Reshaping an antibody against a Sphingomonas protein

The target was a polyhydroxyalkanoic acid system family protein from Sphingomonas, or possibly one domain of it: MASVDFDIPHELGQAEARRRIEQGLPKLEAHIPGGGQVQSEWPADDRLMLTIIAMGQTVKADMNIADRAITGTVAIPMMLSMMAGPISEFVKTSAEKMLAKA

The starting binder was an antibody Fv, with a heavy and a light variable chain: VH: EVQLVESGGGLVKPGGSLRLSCAASGYSIFDHEAHWVRQAPGKGLEWIGYIIPEINLAHYNEKFKTRFTISVDKAKNSAYLQMNSLRAEDTAVYYCTRSKFFQRPFDYWGQGTLVTVSS VL: DIQMTQSPSSLSASVGDRVTITCRASEDIYDLLAWYQQKPGKVPKLLIYDADFLHTGVPSRFSGTGSGTDYTLTISSLQPEDVATYFCQQPLKDPLTFGQGTKLEIK

The two are predicted to dock like this:
């Protein structure tokens, strides 16, 4: 299991950042190569857990949405470990785009 | 400088086969998605499919899935489109293009190679 | 499949005119829309991605707007070198699909 950490700064405050991330979640399935599923859950107001099923593999993201940053980790199965860099870039870019959209 | 150069186009009879090549330079073909797109004369653009080289994942427009195969060769830094059971309606300019993984604006296109399927 | 419908199919305008081209998707594409320019006898070039982001090296007279299913490419002041066919494209769902194109000519 490979792991990728991320830290995405913003100035929105926790509630607005959460709102924008929540609005962006529906489009994540479109980015799964070959198709797949995204499940999301909110164990707390400021914590998002994603389970992404693609190509028979499970990728998990666990993140905290705070007033000035979104931080977290992506757990990547060993069969996809060579894609850790591209996955990290995709997570960062996607979050930045979601946060930029009101 | 990123460059994509297609080759292998030409005249082929209906029912024939043809293999197109796309040589990449200025980047490693393993660092991006490689896509094939075609354009029939005077017509719009039609997406054929793509490959993610590191995991050897290829995915196709269902229209072509049974006749066309995409592959890569890391040593030659190239992608390929194998076309079988060609028909007259497959006459088109065939482009290779690339996108970042999981994000699909096509930022660089090759010059295209013409395939003519005719008796 | 997501169908992409462009309007108009063709148009003529004068140098200096403001030109708009629209693209409608058959379902929400969440701002995942690209615009390409294909000059006569040339390969397509990326102009706009993610509905409103200008690709590197593209003149600032080009801009994109839209959301949901409705998107617009604007040329603020048409130049002679802008004669081309313009395509929109959704990269959201396989098969990736393009609009049928809009042919732009100078009067």
């Amino acid at each position: 299991m490979a792991s990728v950490d991320f830290d995405i700064p913003h100035e929105l405050g926790q509630a607005e950042a959460r709102r924008r991330i929540e609005q962006g979640l529906p489009k994540l399935e479109a980015h799964i190569p070959g198709g797949g599923q995204v499940q999301s859950e909110w164990p707390a107001d400021d914590r998002l857990m994603l389970t992404i099923i693609a190509m028979g593999q499970t990728v998990k993201a666990d993140m905290n949405i705070a007033d000035r940053a979104i931080t977290g980790t992506v757990a990547i199965p060993m069969m996809l470990s060579m894609m850790a860099g591209p996955i990290s870039e995709f997570v960062k870019t996607s979050a930045e785009k979601m946060l930029a959209k009101a | 400088e990123v460059q994509l150069v297609e080759s292998g186009g030409g005249l082929v009879k209906p029912g024939g086969s043809l293999r197109l090549s796309c040589a990449a330079s200025g980047y490693s073909i393993f660092d991006h998605e490689a896509h094939w797109v075609r354009q029939a004369p005077g017509k719009g653009l039609e997406w054929i499919g793509y490959i993610i080289p590191e995991i050897n994942l290829a995915h196709y427009n269902e229209k072509f899935k049974t006749r066309f195969t995409i592959s890569v060769d890391k040593a030659k830094n190239s992608a390929y489109l194998q076309m079988n059971s060609l028909r007259a309606e497959d006459t088109a300019v065939y482009y290779c293009t690339r996108s970042k993984f999981f994000q699909r604006p096509f930022d660089y296109w090759g010059q295209g190679t013409l395939v003519t399927v005719s008796s | 499949d997501i169908q992409m419908t462009q309007s108009p199919s063709s148009l003529s305008a004068s140098v200096g005119d403001r030109v708009t081209i629209t693209c409608r998707a058959s379902e929400d594409i969440y701002d995942l829309l690209a615009w390409y320019q294909q000059k006569p006898g040339k390969v397509p070039k990326l102009l706009i991605y993610d509905a409103d982001f200008l690709h590197t090296g593209v003149p600032s007279r080009f801009s994109g707007t839209g959301s949901g299913t409705d998107y617009t490419l604007t040329i603020s002041s048409l130049q002679p070198e802008d004669v081309a066919t313009y395509f929109c494209q959704q990269p959201l769902k396989d098969p990736l699909t393009f609009g049928q194109g809009t042919k732009l000519e100078i009067k």

The site combined a loop around P33 and G34, the loop residue M55, a helical stretch from M82 to F90, and the lysines K27, K97 and K101. The heavy chain's CDR-H2 and CDR-H3 loops covered the largely nonpolar part, while the light chain faced the lysines. Numbering runs sequentially along each chain and follows no antibody scheme. Binder residues are labelled heavy-chain or light-chain, and unlabelled residues belong to the target.

The effect of each replacement was inferred from a prediction of the complex, so structures and outcomes alike were computed, not measured. Each variant was built on and compared with the incumbent, the best design up to that point.

1. With heavy-chain E to R at position 54 and light-chain P to G at position 91, affinity was predicted to rise. The CDR-H2 glutamate had rested against M83. Arginine kept that contact, reached P86 and formed a hydrogen bond to the backbone of M82, a plausible fit for a long side chain with a hydrogen-donating tip. In CDR-L3, the glycine grazed A30, where proline had made no lasting contact. Light-chain Y30 lost its backbone hydrogen bond to K27, among other shifts. Neither replacement could be credited alone, and both were carried forward.

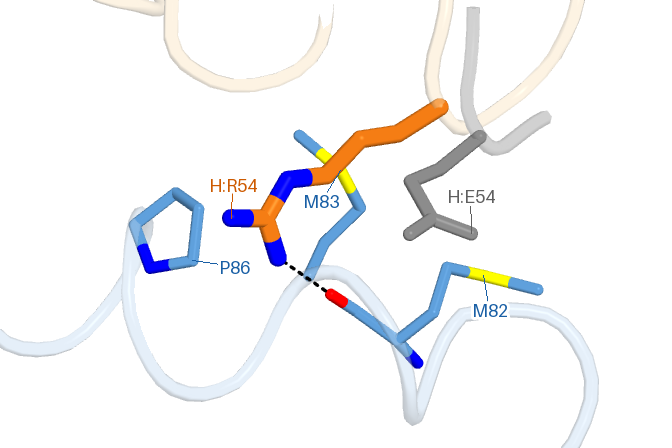
Heavy-chain E to R at position 54, with the old side chain in gray, the new one in orange, and the target's M82, M83 and P86 in blue. Each close-up shows one of several predicted models, with close polar atoms joined by dashes; some don't hold up in repeat predictions, and the text doesn't count them.

2. For three light-chain replacements, Y to D at position 30, D to Y at position 31 and D to W at position 52, the predicted binding verdict was unfavorable. The new aspartate in CDR-L1 formed a salt bridge with K27. However, the original aspartates at light-chain positions 31 and 52 had both paired with K101, and their aromatic successors found no stable partner. Light-chain D50 also lost its backbone hydrogen bond to K101. Abandoning that lysine may have cost more than the new pairing returned, and the incumbent stayed.

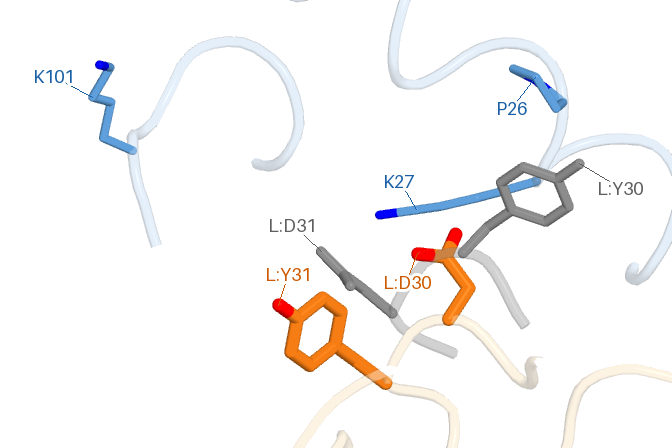
Light-chain Y to D at position 30 and D to Y at position 31, with the target's P26, K27 and K101.

3. The variant with heavy-chain I to F at position 52 and I to A at position 55 was modelled as a weaker hit than the incumbent. Both positions lay in CDR-H2. Phenylalanine kept the contact with P33 and added M83. The isoleucine at heavy-chain position 55 had nestled among M55, M82 and M83, whereas alanine only brushed M55. Leaving those greasy methionines less covered seemed the likelier cause, although the replacements were not tested separately. Both were dropped.

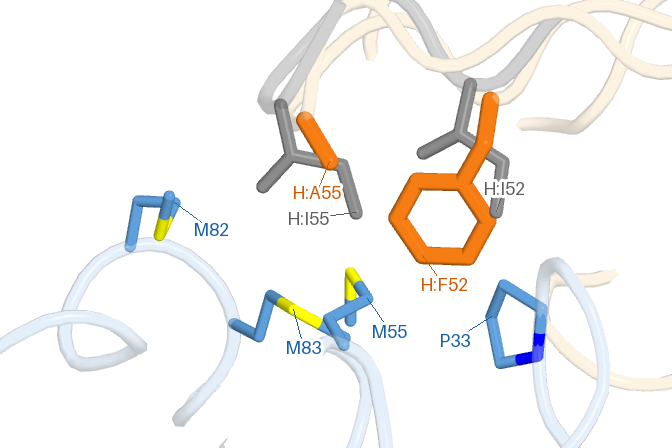
Heavy-chain I to F at position 52 and I to A at position 55, with the target's P33, M55, M82 and M83.

4. Given heavy-chain L to M at position 57, the binder's affinity was expected to hold steady. Methionine lay against P33 and M55, just as leucine had. The two side chains are nonpolar and similar in volume, which probably made them interchangeable at this spot in CDR-H2. With nothing gained, the incumbent kept its leucine.

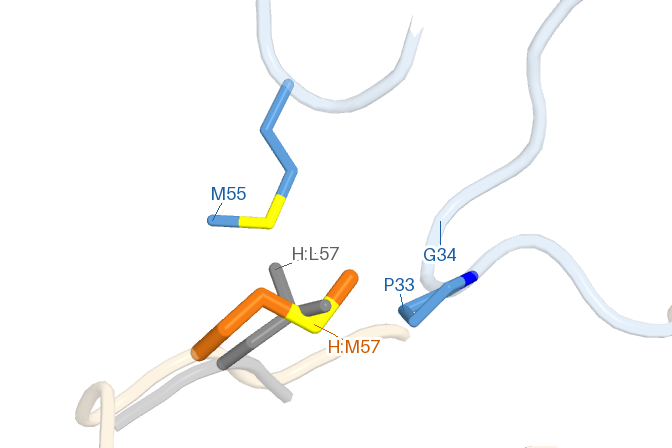
Heavy-chain L to M at position 57, with the target's P33, G34 and M55.

5. On heavy-chain Y to L at position 50, the computed binding verdict was neutral. The CDR-H2 tyrosine had made a hydrogen bond to the backbone of G34. Leucine, which has no hydroxyl, lost that bond and only skimmed P33. Heavy-chain I55 also slipped off M55, and heavy-chain L57 off P33. These losses did not explain the level result, which suggested that the bond to G34 was dispensable. The tyrosine nevertheless stayed.

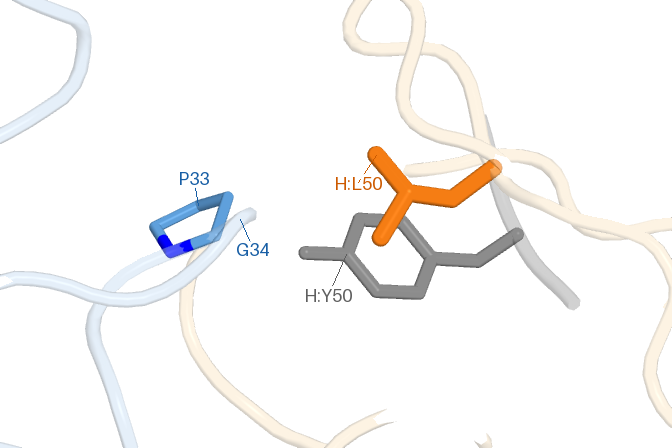
Heavy-chain Y to L at position 50, with the target's P33 and G34.

6. Heavy-chain F to V at position 102 gave a far weaker predicted hit than the incumbent. This CDR-H3 phenylalanine had sat among H31, P33, M83, P86, I87 and F90, bridging the target's loop and helix. Valine preserved the hydrogen bond from the binder's backbone to H31, but its side chain reached only P33 and F90. Heavy-chain R54 also lost its bond to M82 and its contact with P86, and a new salt bridge from heavy-chain K100 to E89 did not compensate. As a lone replacement, it showed how much depended on this position, probably because the ring filled a hydrophobic pocket that valine could not. It was discarded.

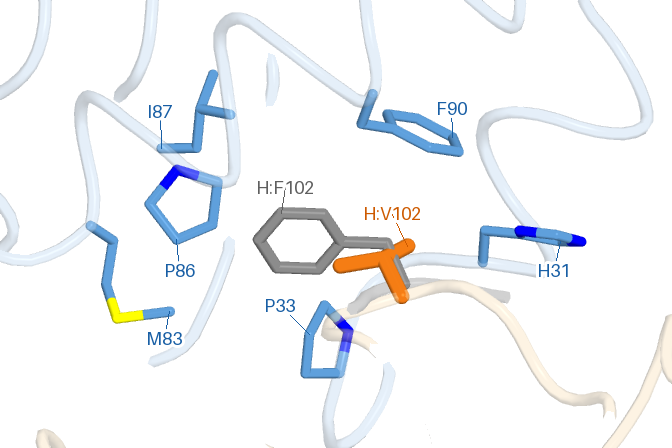
Heavy-chain F to V at position 102, with the target's H31, P33, M83, P86, I87 and F90.

7. When the heavy chain carried Y to Q at position 50, R to A at position 54 and H to S at position 59, predicted affinity fell. The tyrosine and histidine had both engaged G34, and neither glutamine nor serine held on to the target. Alanine gave up the arginine's hydrogen bond to M82 and its reach to P86, keeping only faint contact with M82 and M83. Since losing the tyrosine had been tolerated in variant 5, the other two replacements were the stronger suspects. None was kept.

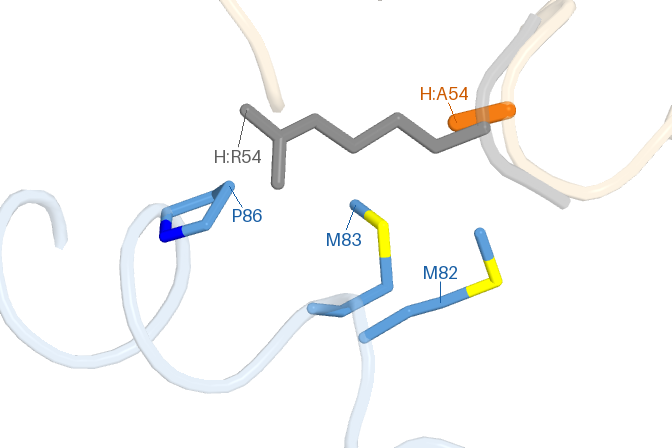
Heavy-chain R to A at position 54, with the target's M82, M83 and P86.

8. Looking at heavy-chain Q to E at position 103, the predicted binding verdict was favorable. The CDR-H3 glutamine had hovered near H31, F90, T93 and K97 without engaging any of them firmly. Glutamate settled against F90 and formed a salt bridge with K97. Because the two side chains have nearly the same shape, the added negative charge beside a lysine was the natural explanation. This variant became the incumbent.

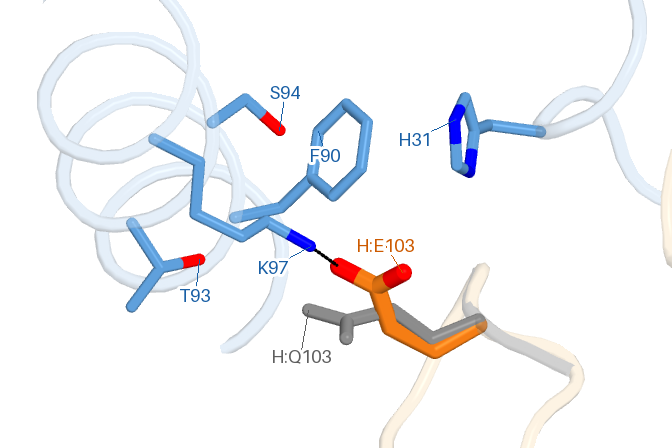
Heavy-chain Q to E at position 103, with the target's H31, F90, T93, S94 and K97.

9. A binder combining heavy-chain I to M at position 52, heavy-chain F to W at position 102 and light-chain L to I at position 92 was computed to be a much weaker hit. Methionine kept P33 but lost M83, while the CDR-L3 isoleucine firmed up a marginal contact with A30. Tryptophan retained P33, F90 and the backbone bond to H31, and it reached the target's A54, but it lost M83, P86 and I87. The larger ring apparently could not sit where phenylalanine had, though the other replacements may have contributed. The incumbent stood.

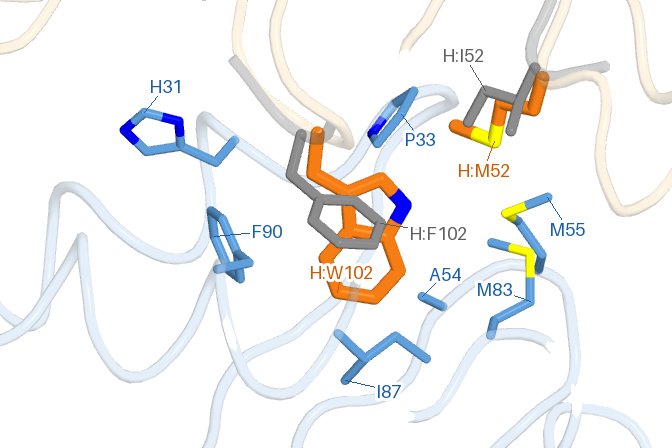
Heavy-chain F to W at position 102 and I to M at position 52, with the target's H31, P33, A54, M55, M83, I87 and F90.

10. With heavy-chain R to V at position 54, heavy-chain F to N at position 102 and light-chain L to W at position 32, affinity was predicted to drop sharply. Valine touched M82 but could not reproduce the arginine's hydrogen bond, and it lost M83 and P86. Asparagine, small and polar, let go of M83, P86 and I87. In CDR-L1, where leucine had simply leaned on K27, tryptophan added a hydrogen bond to that residue's backbone and contacts with H31 and F90. Those additions apparently could not offset the heavy chain's losses, and all three replacements were rejected.

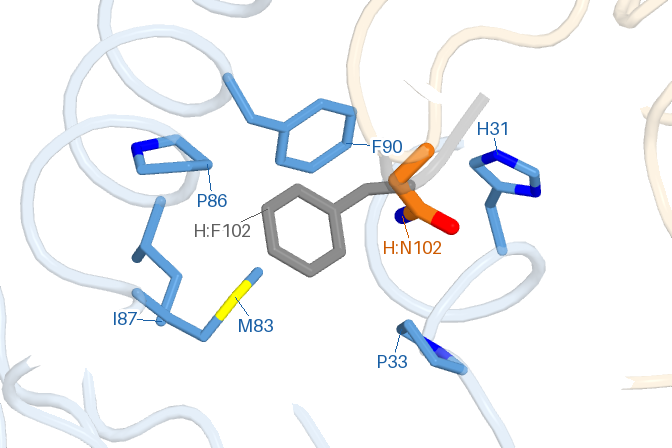
Heavy-chain F to N at position 102, with the target's H31, P33, M83, P86, I87 and F90.

11. For heavy-chain I to V at position 29, heavy-chain F to I at position 101 and light-chain Y to L at position 30, the modelled binding verdict was favorable. The CDR-H1 position made no lasting contact with either side chain. In CDR-H3, isoleucine kept P86 but gave up M83, and the neighboring heavy-chain F102 no longer pressed against H31. The light-chain leucine lay against P26 and K27, as tyrosine had. The contacts offered no explanation for the gain, although evidently neither replaced ring was essential. All three replacements entered the incumbent.

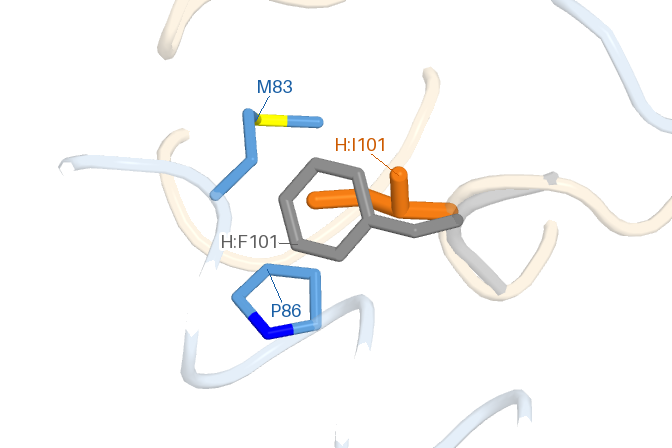
Heavy-chain F to I at position 101, with the target's M83 and P86.

12. The variant with light-chain D to E at position 50 was a comparable hit to the incumbent in the prediction. The CDR-L2 aspartate had lain against K97, formed a salt bridge with it and hydrogen-bonded through its own backbone to K101. The longer glutamate kept all of this and also paired with K27. Exposed salt bridges often yield little because they compete with water, which may be why the extra one made no clear difference. The aspartate remained.

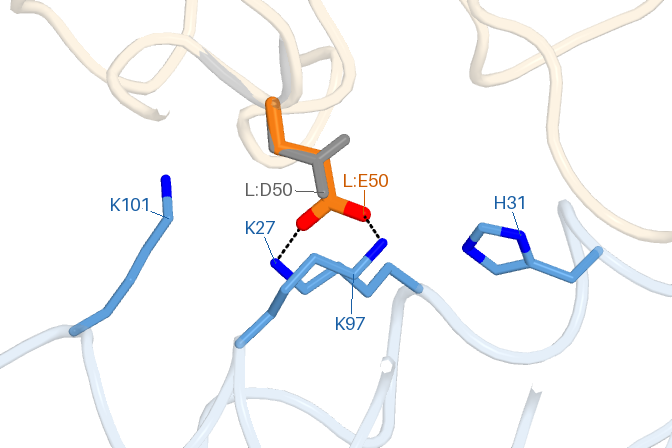
Light-chain D to E at position 50, with the target's K27, H31, K97 and K101.

13. After light-chain D to G at position 31, expected affinity was about unchanged. Glycine removed the salt bridge to K101 and put nothing in its place. Light-chain D50 and D52 still engaged that lysine, perhaps making this partner redundant. The result also suggested that losing this particular bridge was not enough to explain the decline in variant 2. The replacement was not adopted.

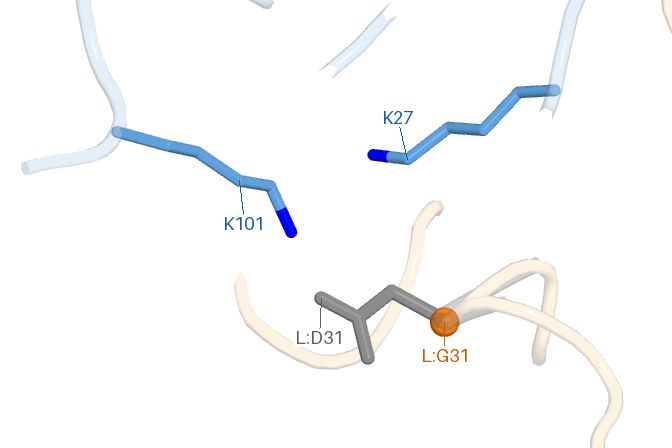
Light-chain D to G at position 31, with the target's K27 and K101.

14. Taking heavy-chain I to L at position 101, heavy-chain F to L at position 102 and light-chain D to W at position 50 together, the predicted binding verdict was strongly unfavorable. The first leucine preserved the contact with P86. The second kept much of the phenylalanine's surroundings but fell short of P86. Tryptophan lay against S94 and K97, giving up the salt bridge to K97 and the backbone bond to K101, and heavy-chain E103 lost its bridge to K97 as well. A less well filled pocket and an unpaired lysine were both plausible causes. The incumbent was retained.

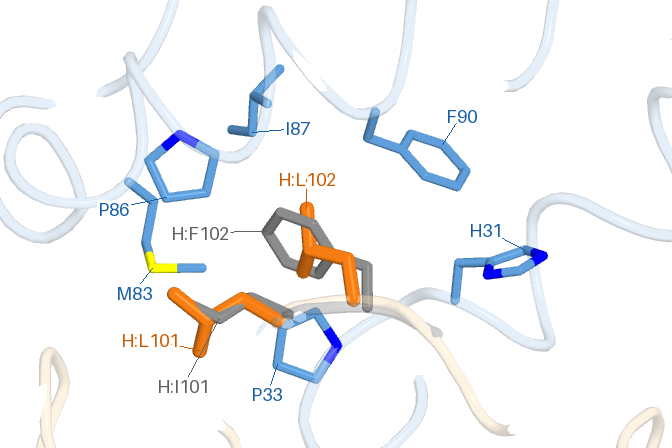
Heavy-chain F to L at position 102 and I to L at position 101, with the target's H31, P33, M83, P86, I87 and F90.

15. Light-chain L to I at position 30 produced a predicted hit on a par with the incumbent. Both isomers rested against P26 and K27, so this part of the site seemed indifferent to where the side chain branched. The leucine stayed.

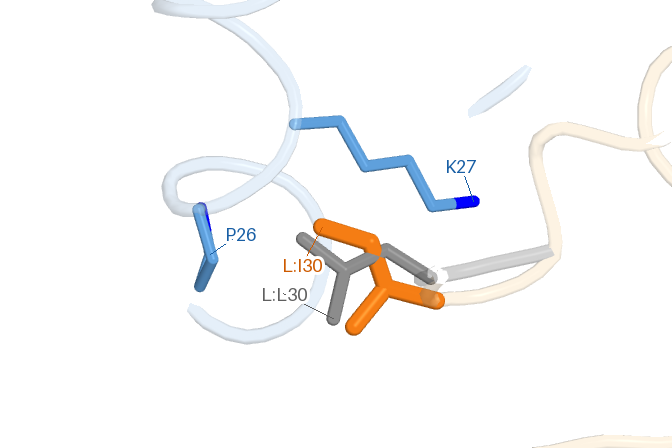
Light-chain L to I at position 30, with the target's P26 and K27.

The best design overall was variant 11: VH: EVQLVESGGGLVKPGGSLRLSCAASGYSVFDHEAHWVRQAPGKGLEWIGYIIPRINLAHYNEKFKTRFTISVDKAKNSAYLQMNSLRAEDTAVYYCTRSKIFERPFDYWGQGTLVTVSS VL: DIQMTQSPSSLSASVGDRVTITCRASEDILDLLAWYQQKPGKVPKLLIYDADFLHTGVPSRFSGTGSGTDYTLTISSLQPEDVATYFCQQGLKDPLTFGQGTKLEIK

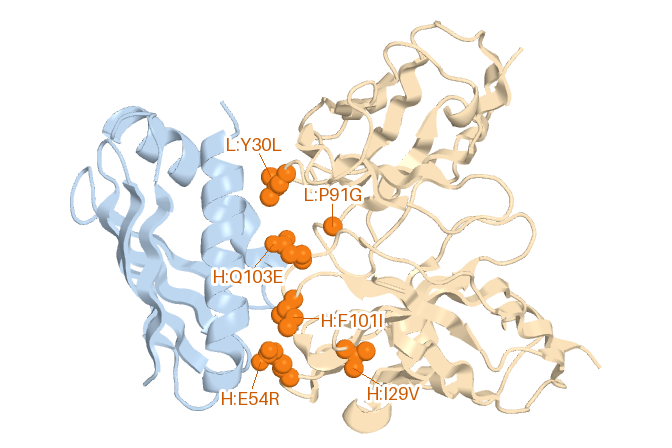
The whole final complex, with the target in pale blue, the binder in pale orange and the side chains that differ from the start as orange spheres.

Its interface was modelled with confidence, and its predicted binding was far better than the starting design's. It carried heavy-chain V29, R54, I101 and E103, along with light-chain L30 and G91. Of these, only heavy-chain E103 was shown to help the prediction on its own.

Above all, the predictions favored phenylalanine at heavy-chain position 102, set among P33, M83, P86, I87 and F90. Every variant that replaced it fared far worse, whether with valine, tryptophan, asparagine or leucine, though only valine was tested alone. Around that ring, the favored designs had nonpolar side chains at heavy-chain positions 52, 55, 57 and 101, covering the target's prolines and methionines, and arginine at heavy-chain position 54, reaching the backbone of M82.

On the lysine-rich side, the predictions favored glutamate at heavy-chain position 103 and either acid at light-chain position 50, both paired with K97, with an acidic partner left for K101. Light-chain position 30 accepted leucine or isoleucine, and heavy-chain Y50 and light-chain D31 could each be replaced with little predicted cost. The changes to avoid were any replacement of heavy-chain F102 and, on the less certain evidence of combined variants, shrinking heavy-chain R54 or I55 or trading the CDR-L2 acids for bulky aromatics.